The surface this nanobody covers on an HTH luxR-type domain-containing protein from Actinomycetes is made of helices and a short connecting loop. It offers a mix of exposed backbone, hydrophobic side chains and charges of both signs.

Target: MASEIREHQVLRAVEFGLAGLLHRRDAGFEQIARAVVAAASGRAELPGAVTRRLLDQLRAVQRDVLGPRGLTVSGFTERELEVLRLLADGLDTAEVALKLNYSQRTVKNIIYGVMTRFGLRNRTHAVAYAIRGGAL

Starting nanobody: QVQLVESGGGLVQAGGSLRLSCTASGRTFSLLSMAWFRQAPGKEREFLATVTWSTGRTYYMDSVKGRFTISRDKGKNTVYLQMDSLKPEDTAVYYCTARDRFNLDVRYWGQGTQVTVSS

Co-folded model of the target and the binder:
Amino acid sequence: MASEIREHQVLRAVEFGLAGLLHRRDAGFEQIARAVVAAASGRAELPGAVTRRLLDQLRAVQRDVLGPRGLTVSGFTERELEVLRLLADGLDTAEVALKLNYSQRTVKNIIYGVMTRFGLRNRTHAVAYAIRGGAL
Amino acid sequence: QVQLVESGGGLVQAGGSLRLSCTASGRTFSLLSMAWFRQAPGKEREFLATVTWSTGRTYYMDSVKGRFTISRDKGKNTVYLQMDSLKPEDTAVYYCTARDRFNLDVRYWGQGTQVTVSS
Repeated sequence: MASEIREHQVLRAVEFGLAGLLHRRDAGFEQIARAVVAAASGRAELPGAVTRRLLDQLRAVQRDVLGPRGLTVSGFTERELEVLRLLADGLDTAEVALKLNYSQRTVKNIIYGVMTRFGLRNRTHAVAYAIRGGAL
Repeated sequence: QVQLVESGGGLVQAGGSLRLSCTASGRTFSLLSMAWFRQAPGKEREFLATVTWSTGRTYYMDSVKGRFTISRDKGKNTVYLQMDSLKPEDTAVYYCTARDRFNLDVRYWGQGTQVTVSS
């Protein structure tokens, strides 16, 4: 069954597809990257064959990299995204815990996990990092 | 650096309604969100609802969802709490708060306004 696709989800899929091609040193990476740049600048439409290859690479990245690690295409787990969205909307740790029905310790552990994994100094930095990366 | 002034508290009978207002002044360009808390006698402060300043997105605790509505007027730097179907257990001091987008460790508090719901 076909599902609705949001524009930012498409952009993330393209990003992961290109990363998959680069990671596997695919011979078509440069050609596909040029097609994506041309499409993004309005100079050309993205060909169906390029779209299919990017989707295939997204499926491979999801299967081989993201799925085993519990990660979404944003690079964050769903629990991490839930917490980060609420922090970005101005809830503090206790309020996030109450809203999501977690303990405060669980919320703190999630935040510290994000900060440790990405080398971030504090939760303000973690939220800014997630916004800059398009996850929020 | 942000000052908050609440108003609109008072005495109301059970089943009634009140609308609280809170006006922010000072360094308001950095507002991330505004929220309402309450504290009943002998109890800890309770978070009720928040509104994200830029988007107007709202979050409610289950205890007040459906009865209370938070909203904001950016032009007046004011947040409102519309409280409907009030019950005696809603009796408390209600506090307006604000969060700064540049430092998530900081929350500003108003002085509070008393709401009393009688039978």

Residues are numbered sequentially along each chain, not by an antibody scheme. The target's loop runs from G90 to D92, with D89 just before it, E95 just after, and R123, T124 and V127 on a helix alongside. Every structure and every effect on binding described here is computed, not measured.

## Variant 1: positions 99 and 103

Binding after R99->K and N103->D, both in CDR3, is predicted to be stronger. The arginine lies against the target's G90 and D92 and hydrogen-bonds to the G90 backbone. The lysine instead forms a salt bridge with D92, while binder S33 gains contact with G90. Position 103 only grazes target T124 in either form, so the salt bridge is the likelier cause, though the changes are not separated. Both enter the working design.

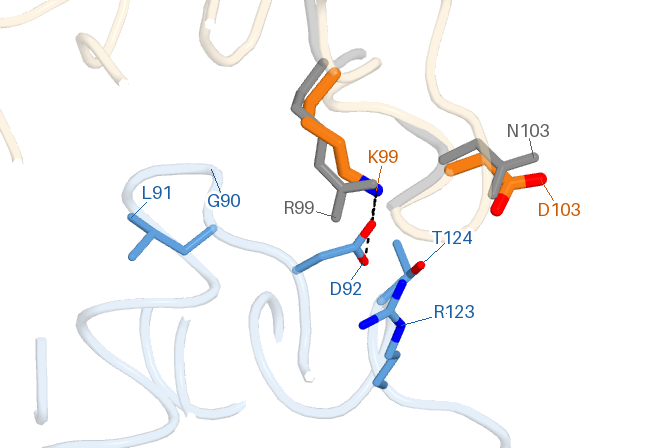
R99->K and N103->D near target G90, D92, R123 and T124, with old side chains gray, new ones orange and target residues blue. Throughout, dashed lines are the polar contacts of just the one model drawn; the text goes by what most predictions agree on, which may be fewer bonds.

## Variant 2: positions 52, 59 and 103

Following T52->L and Y59->F in CDR2 and D103->A in CDR3, the binder is predicted to bind far more weakly, with no reliable pose. T52 hydrogen-bonds to the backbone of target D89, and Y59 hydrogen-bonds to the same residue while resting on L86 and L91. Removing both hydroxyls may leave D89 short of polar partners, although the blame cannot be divided. All three changes are dropped.

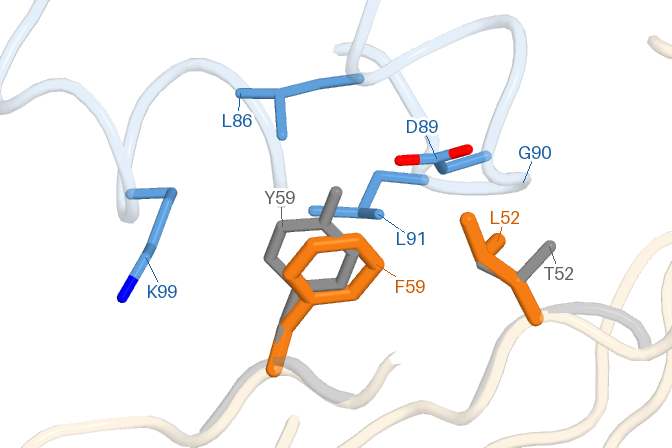
Y59->F and T52->L, overlaid on the earlier pose, near target L86, D89 and L91.

## Variant 3: position 32

Consider L32->R in CDR1. Relative to the working design, predicted affinity is sharply lowered. The leucine sits against target G90, and with arginine the complex cannot be placed with confidence. A long, charged side chain may be hard to accommodate there in this version of CDR1. Leucine stays.

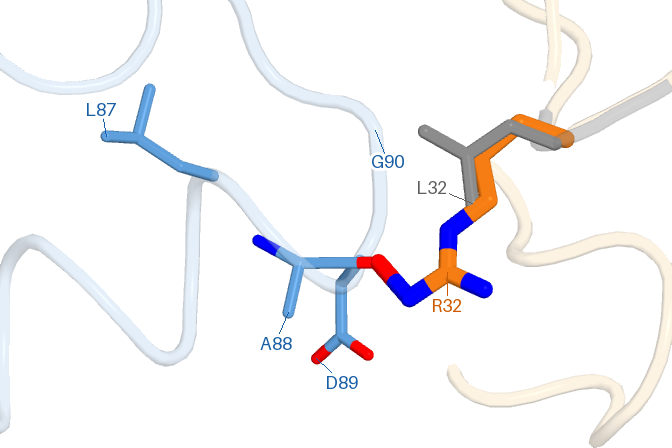
L32->R beside target A88, D89 and G90.

## Variant 4: position 104

Modelled binding after L104->P in CDR3 is much weaker, and no dependable pose emerges. L104 nestles against target R123, T124 and V127, and its backbone hydrogen-bonds to R123 and T124. Proline has no amide hydrogen to donate and restricts the loop's shape, so it probably disrupts both kinds of contact. It is not kept.

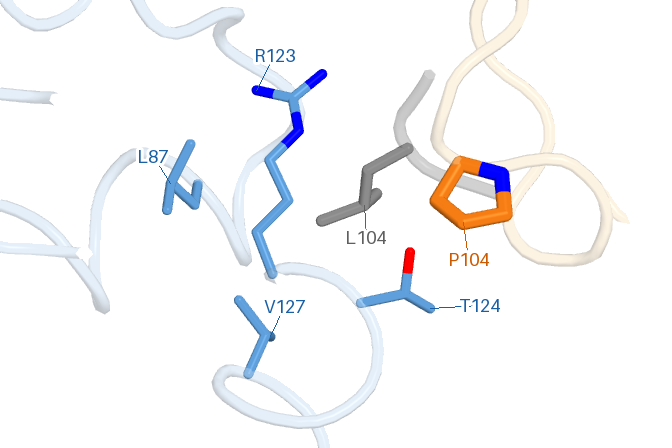
L104->P, overlaid on the earlier pose, near target R123, T124 and V127.

## Variant 5: positions 33 and 59

With S33->E in CDR1 and Y59->F in CDR2, the binder is expected to bind far more weakly, and its placement is uncertain. S33 lies against target G90 and hydrogen-bonds to its backbone. Glutamate would bring bulk and negative charge close to the acidic D89, while phenylalanine gives up the hydrogen bond to that residue. Either could be responsible, and neither is retained.

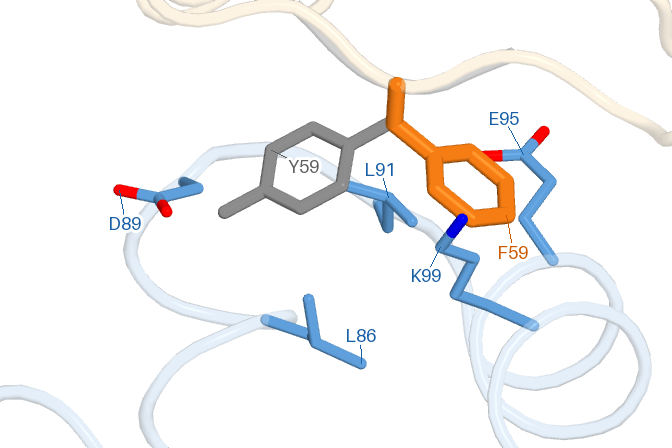
Y59->F, overlaid on the earlier pose, near target L86, D89 and L91.

## Variant 6: position 32

The change L32->M lowers predicted affinity. Methionine keeps the contact with target G90 and reaches A88 as well, so the contacts do not explain the loss. Touching more of the target is no guarantee of improvement, and the working design keeps leucine.

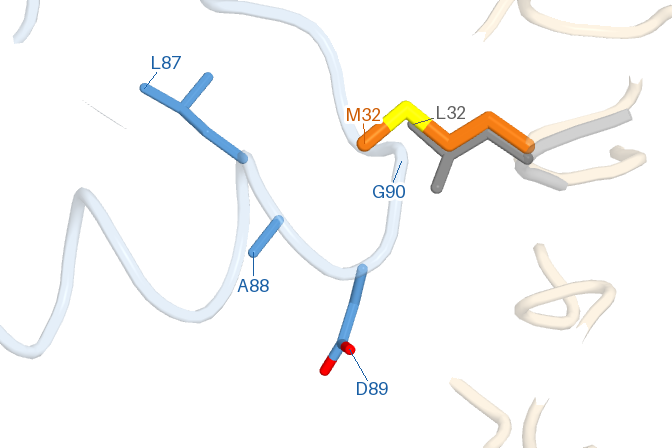
L32->M beside target A88 and G90.

## Variant 7: position 57

Binding after R57->I in CDR2 is computed to be much weaker, with no trustworthy pose. R57 forms a salt bridge with target D89 in the starting design but only brushes it in the working design. So light a contact hardly accounts for the loss, though a positive charge near D89 may help even at a distance. Arginine remains.

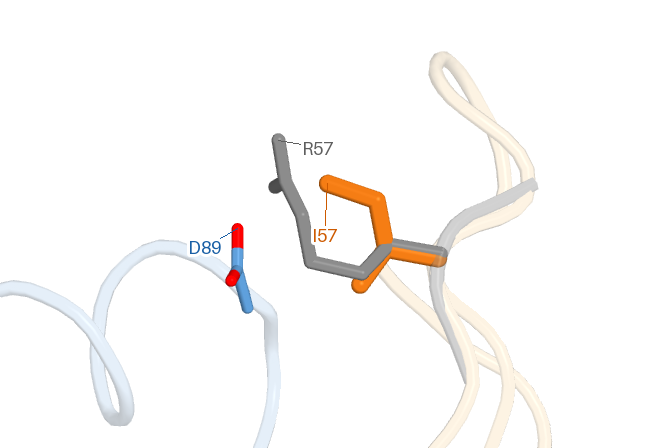
R57->I, overlaid on the earlier pose, near target D89.

## Variant 8: position 105

Following D105->K in CDR3, the binder is predicted to bind more weakly. The aspartate's salt bridge with target R123 gives way to a glancing contact between like charges, and binder L104 loses its backbone hydrogen bond to R123. The charge reversal seems to loosen the neighbouring part of the loop too. It is set aside.

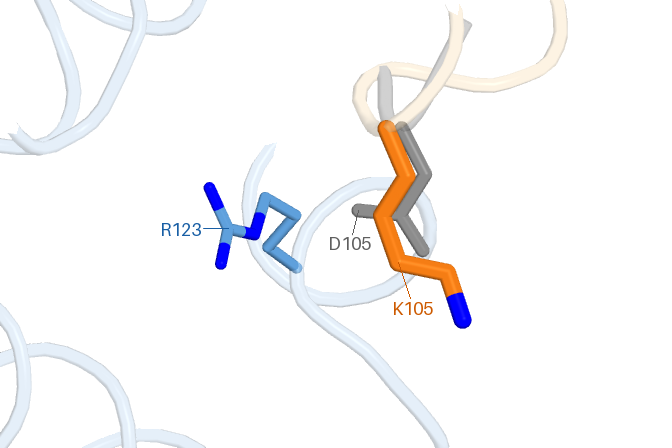
D105->K beside target R123.

## Variant 9: positions 102, 105 and 107

Consider F102->L, D105->E and R107->K, all in CDR3. Predicted affinity is lowered. Position 102 still only skims target T124, E105 keeps the salt bridge with R123, and K107 keeps those with D92 and E95. Framework F37 gains contact with E95, but the binder's K99 loses its salt bridge with D92. Swaps that preserve charge still alter reach, which may upset this network. None is carried forward.

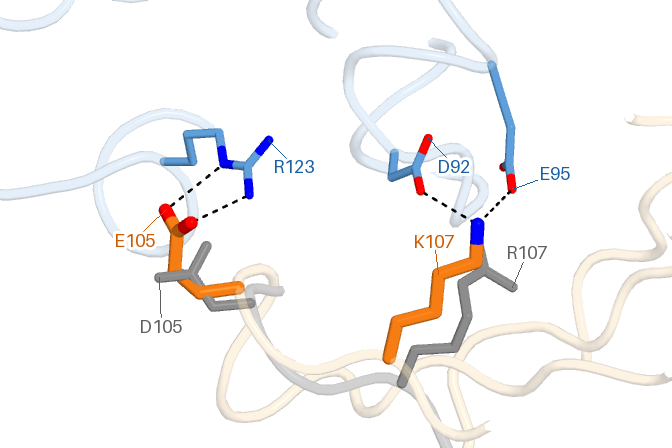
R107->K and D105->E near target D92, E95 and R123.

## Variant 10: positions 32, 52 and 99

Modelled binding after L32->V, T52->V and the reversion K99->R is far weaker. The shorter V32 makes only faint contact with target A88, D89 and G90. V52 still rests on D89 but has no hydroxyl for its backbone. R99 recovers its hydrogen bond to G90 at the cost of the D92 salt bridge. Any of these losses could contribute, and the working design is unchanged.

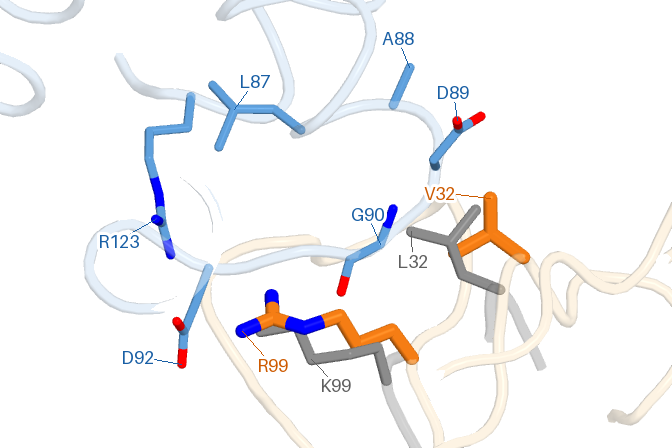
K99->R and L32->V near target A88, D89, G90 and D92.

## Variant 11: positions 33 and 105

Following S33->G and D105->S, the binder is expected to bind much more weakly, and no convincing pose is found. Glycine removes the side chain that meets target G90 and may make CDR1 more flexible, while serine cannot form the salt bridge with R123. Their shares of the loss are unknown, and both are discarded.

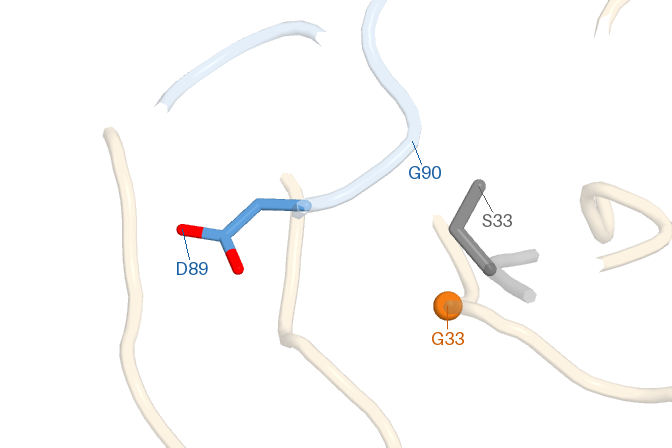
S33->G, overlaid on the earlier pose, near target D89 and G90.

## Variant 12: position 33

Consider S33->A alone. Predicted affinity is raised. Alanine gives up the serine's hydrogen bond to the target's G90 backbone and only lightly touches D89 and G90. However, binder K99 now lies against G90, and R107 hydrogen-bonds to its backbone while losing the salt bridge with E95. Removing the hydroxyl may let CDR3 settle closer to the target's loop. A33 joins the working design.

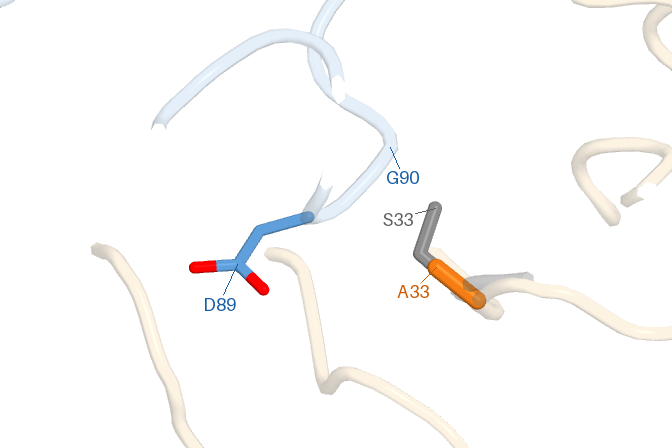
S33->A beside target D89 and G90.

## Variant 13: positions 32, 54 and 55

Binding after L32->R, S54->N and T55->S is predicted to be about the same. R32 trades the leucine's contact with target G90 for a hydrogen bond to the A88 backbone, while binder T52 loses its own to D89. CDR2 positions 54 and 55 make no lasting contact before or after. The arginine that is so costly in variant 3 is tolerated here, perhaps because of A33 or the CDR2 changes. The working design stands.

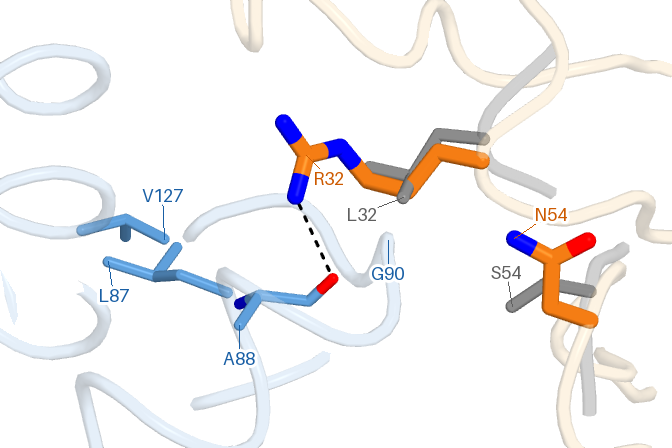
L32->R and S54->N near target L87, A88 and G90.

## Variant 14: positions 52, 55 and 59

Following T52->N, T55->S and Y59->T in CDR2, the binder is predicted to bind more strongly. Where T52 bonds to the backbone of target D89, N52 hydrogen-bonds to both D89 and the A88 backbone. T59 gives up the tyrosine's contacts with L86, D89 and L91 and meets the target's K99, while S55 stays out of contact.

Binder T50 now hydrogen-bonds to the D89 backbone and framework F47 reaches L91, although L32 leaves G90. The tyrosine is thus dispensable in this setting, plausibly because other residues take over its partners. No single change can be credited, and all three are kept.

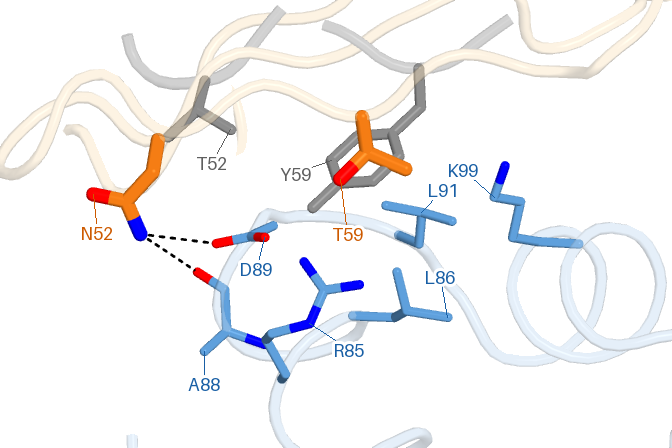
Y59->T and T52->N near target A88, D89, L91 and K99.

## Variant 15: position 104

The change L104->W greatly lowers predicted affinity. Tryptophan touches target L87, T124 and V127 and keeps the backbone hydrogen bond to R123, but loses the packing against R123 and the hydrogen bond to T124. The large ring probably shifts the backbone out of its favoured position. Leucine is retained.

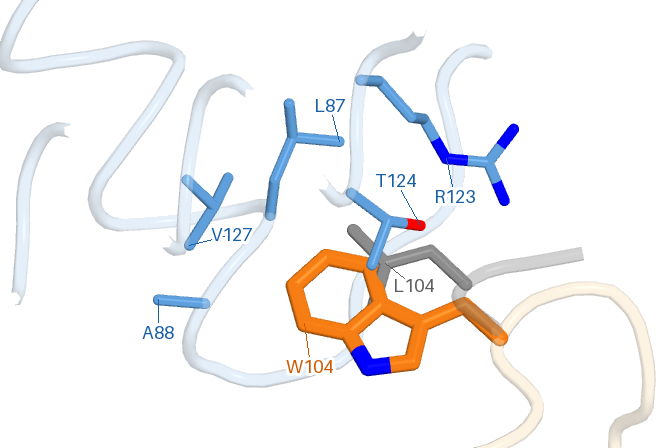
L104->W near target L87, R123, T124 and V127.

## The resulting design

The best design is variant 14, which carries S33->A, T52->N, T55->S, Y59->T, R99->K and N103->D. Its modelled interface is confident, and it is predicted to bind far more strongly than the starting nanobody.

Final sequence: QVQLVESGGGLVQAGGSLRLSCTASGRTFSLLAMAWFRQAPGKEREFLATVNWSSGRTTYMDSVKGRFTISRDKGKNTVYLQMDSLKPEDTAVYYCTAKDRFDLDVRYWGQGTQVTVSS

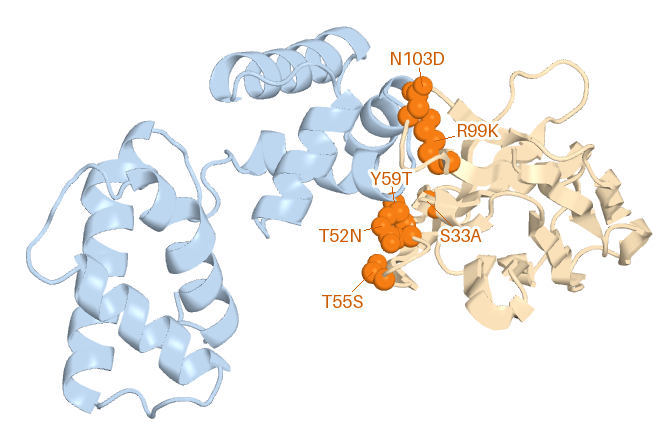
The final complex, with the target pale blue, the binder pale orange and side chains that differ from the start as orange spheres.

## What the target wants

Around target A88 and D89, the predictions favor polar partners: binder T50 and N52 supply hydrogen bonds, and R57 a salt bridge. Beside the target's loop they favor a small alanine at 33, while position 32 depends on context and nothing tried there beats leucine.

In CDR3, they favor K99 and R107 facing target D92, and D105 facing R123. Position 104 does best with leucine, which fits against R123, T124 and V127 while keeping its backbone hydrogen bonds. The framework completes the modelled interface, with F37, F47 and M61 covering target L91, E95 and L98, and D62 pairing with the target's K99.

The predictions argue against proline or tryptophan at 104, a positive charge at 105 and isoleucine at 57. Nonpolar residues at 52, phenylalanine at 59, and glutamate or glycine at 33 also call for caution, though each appears only alongside other changes.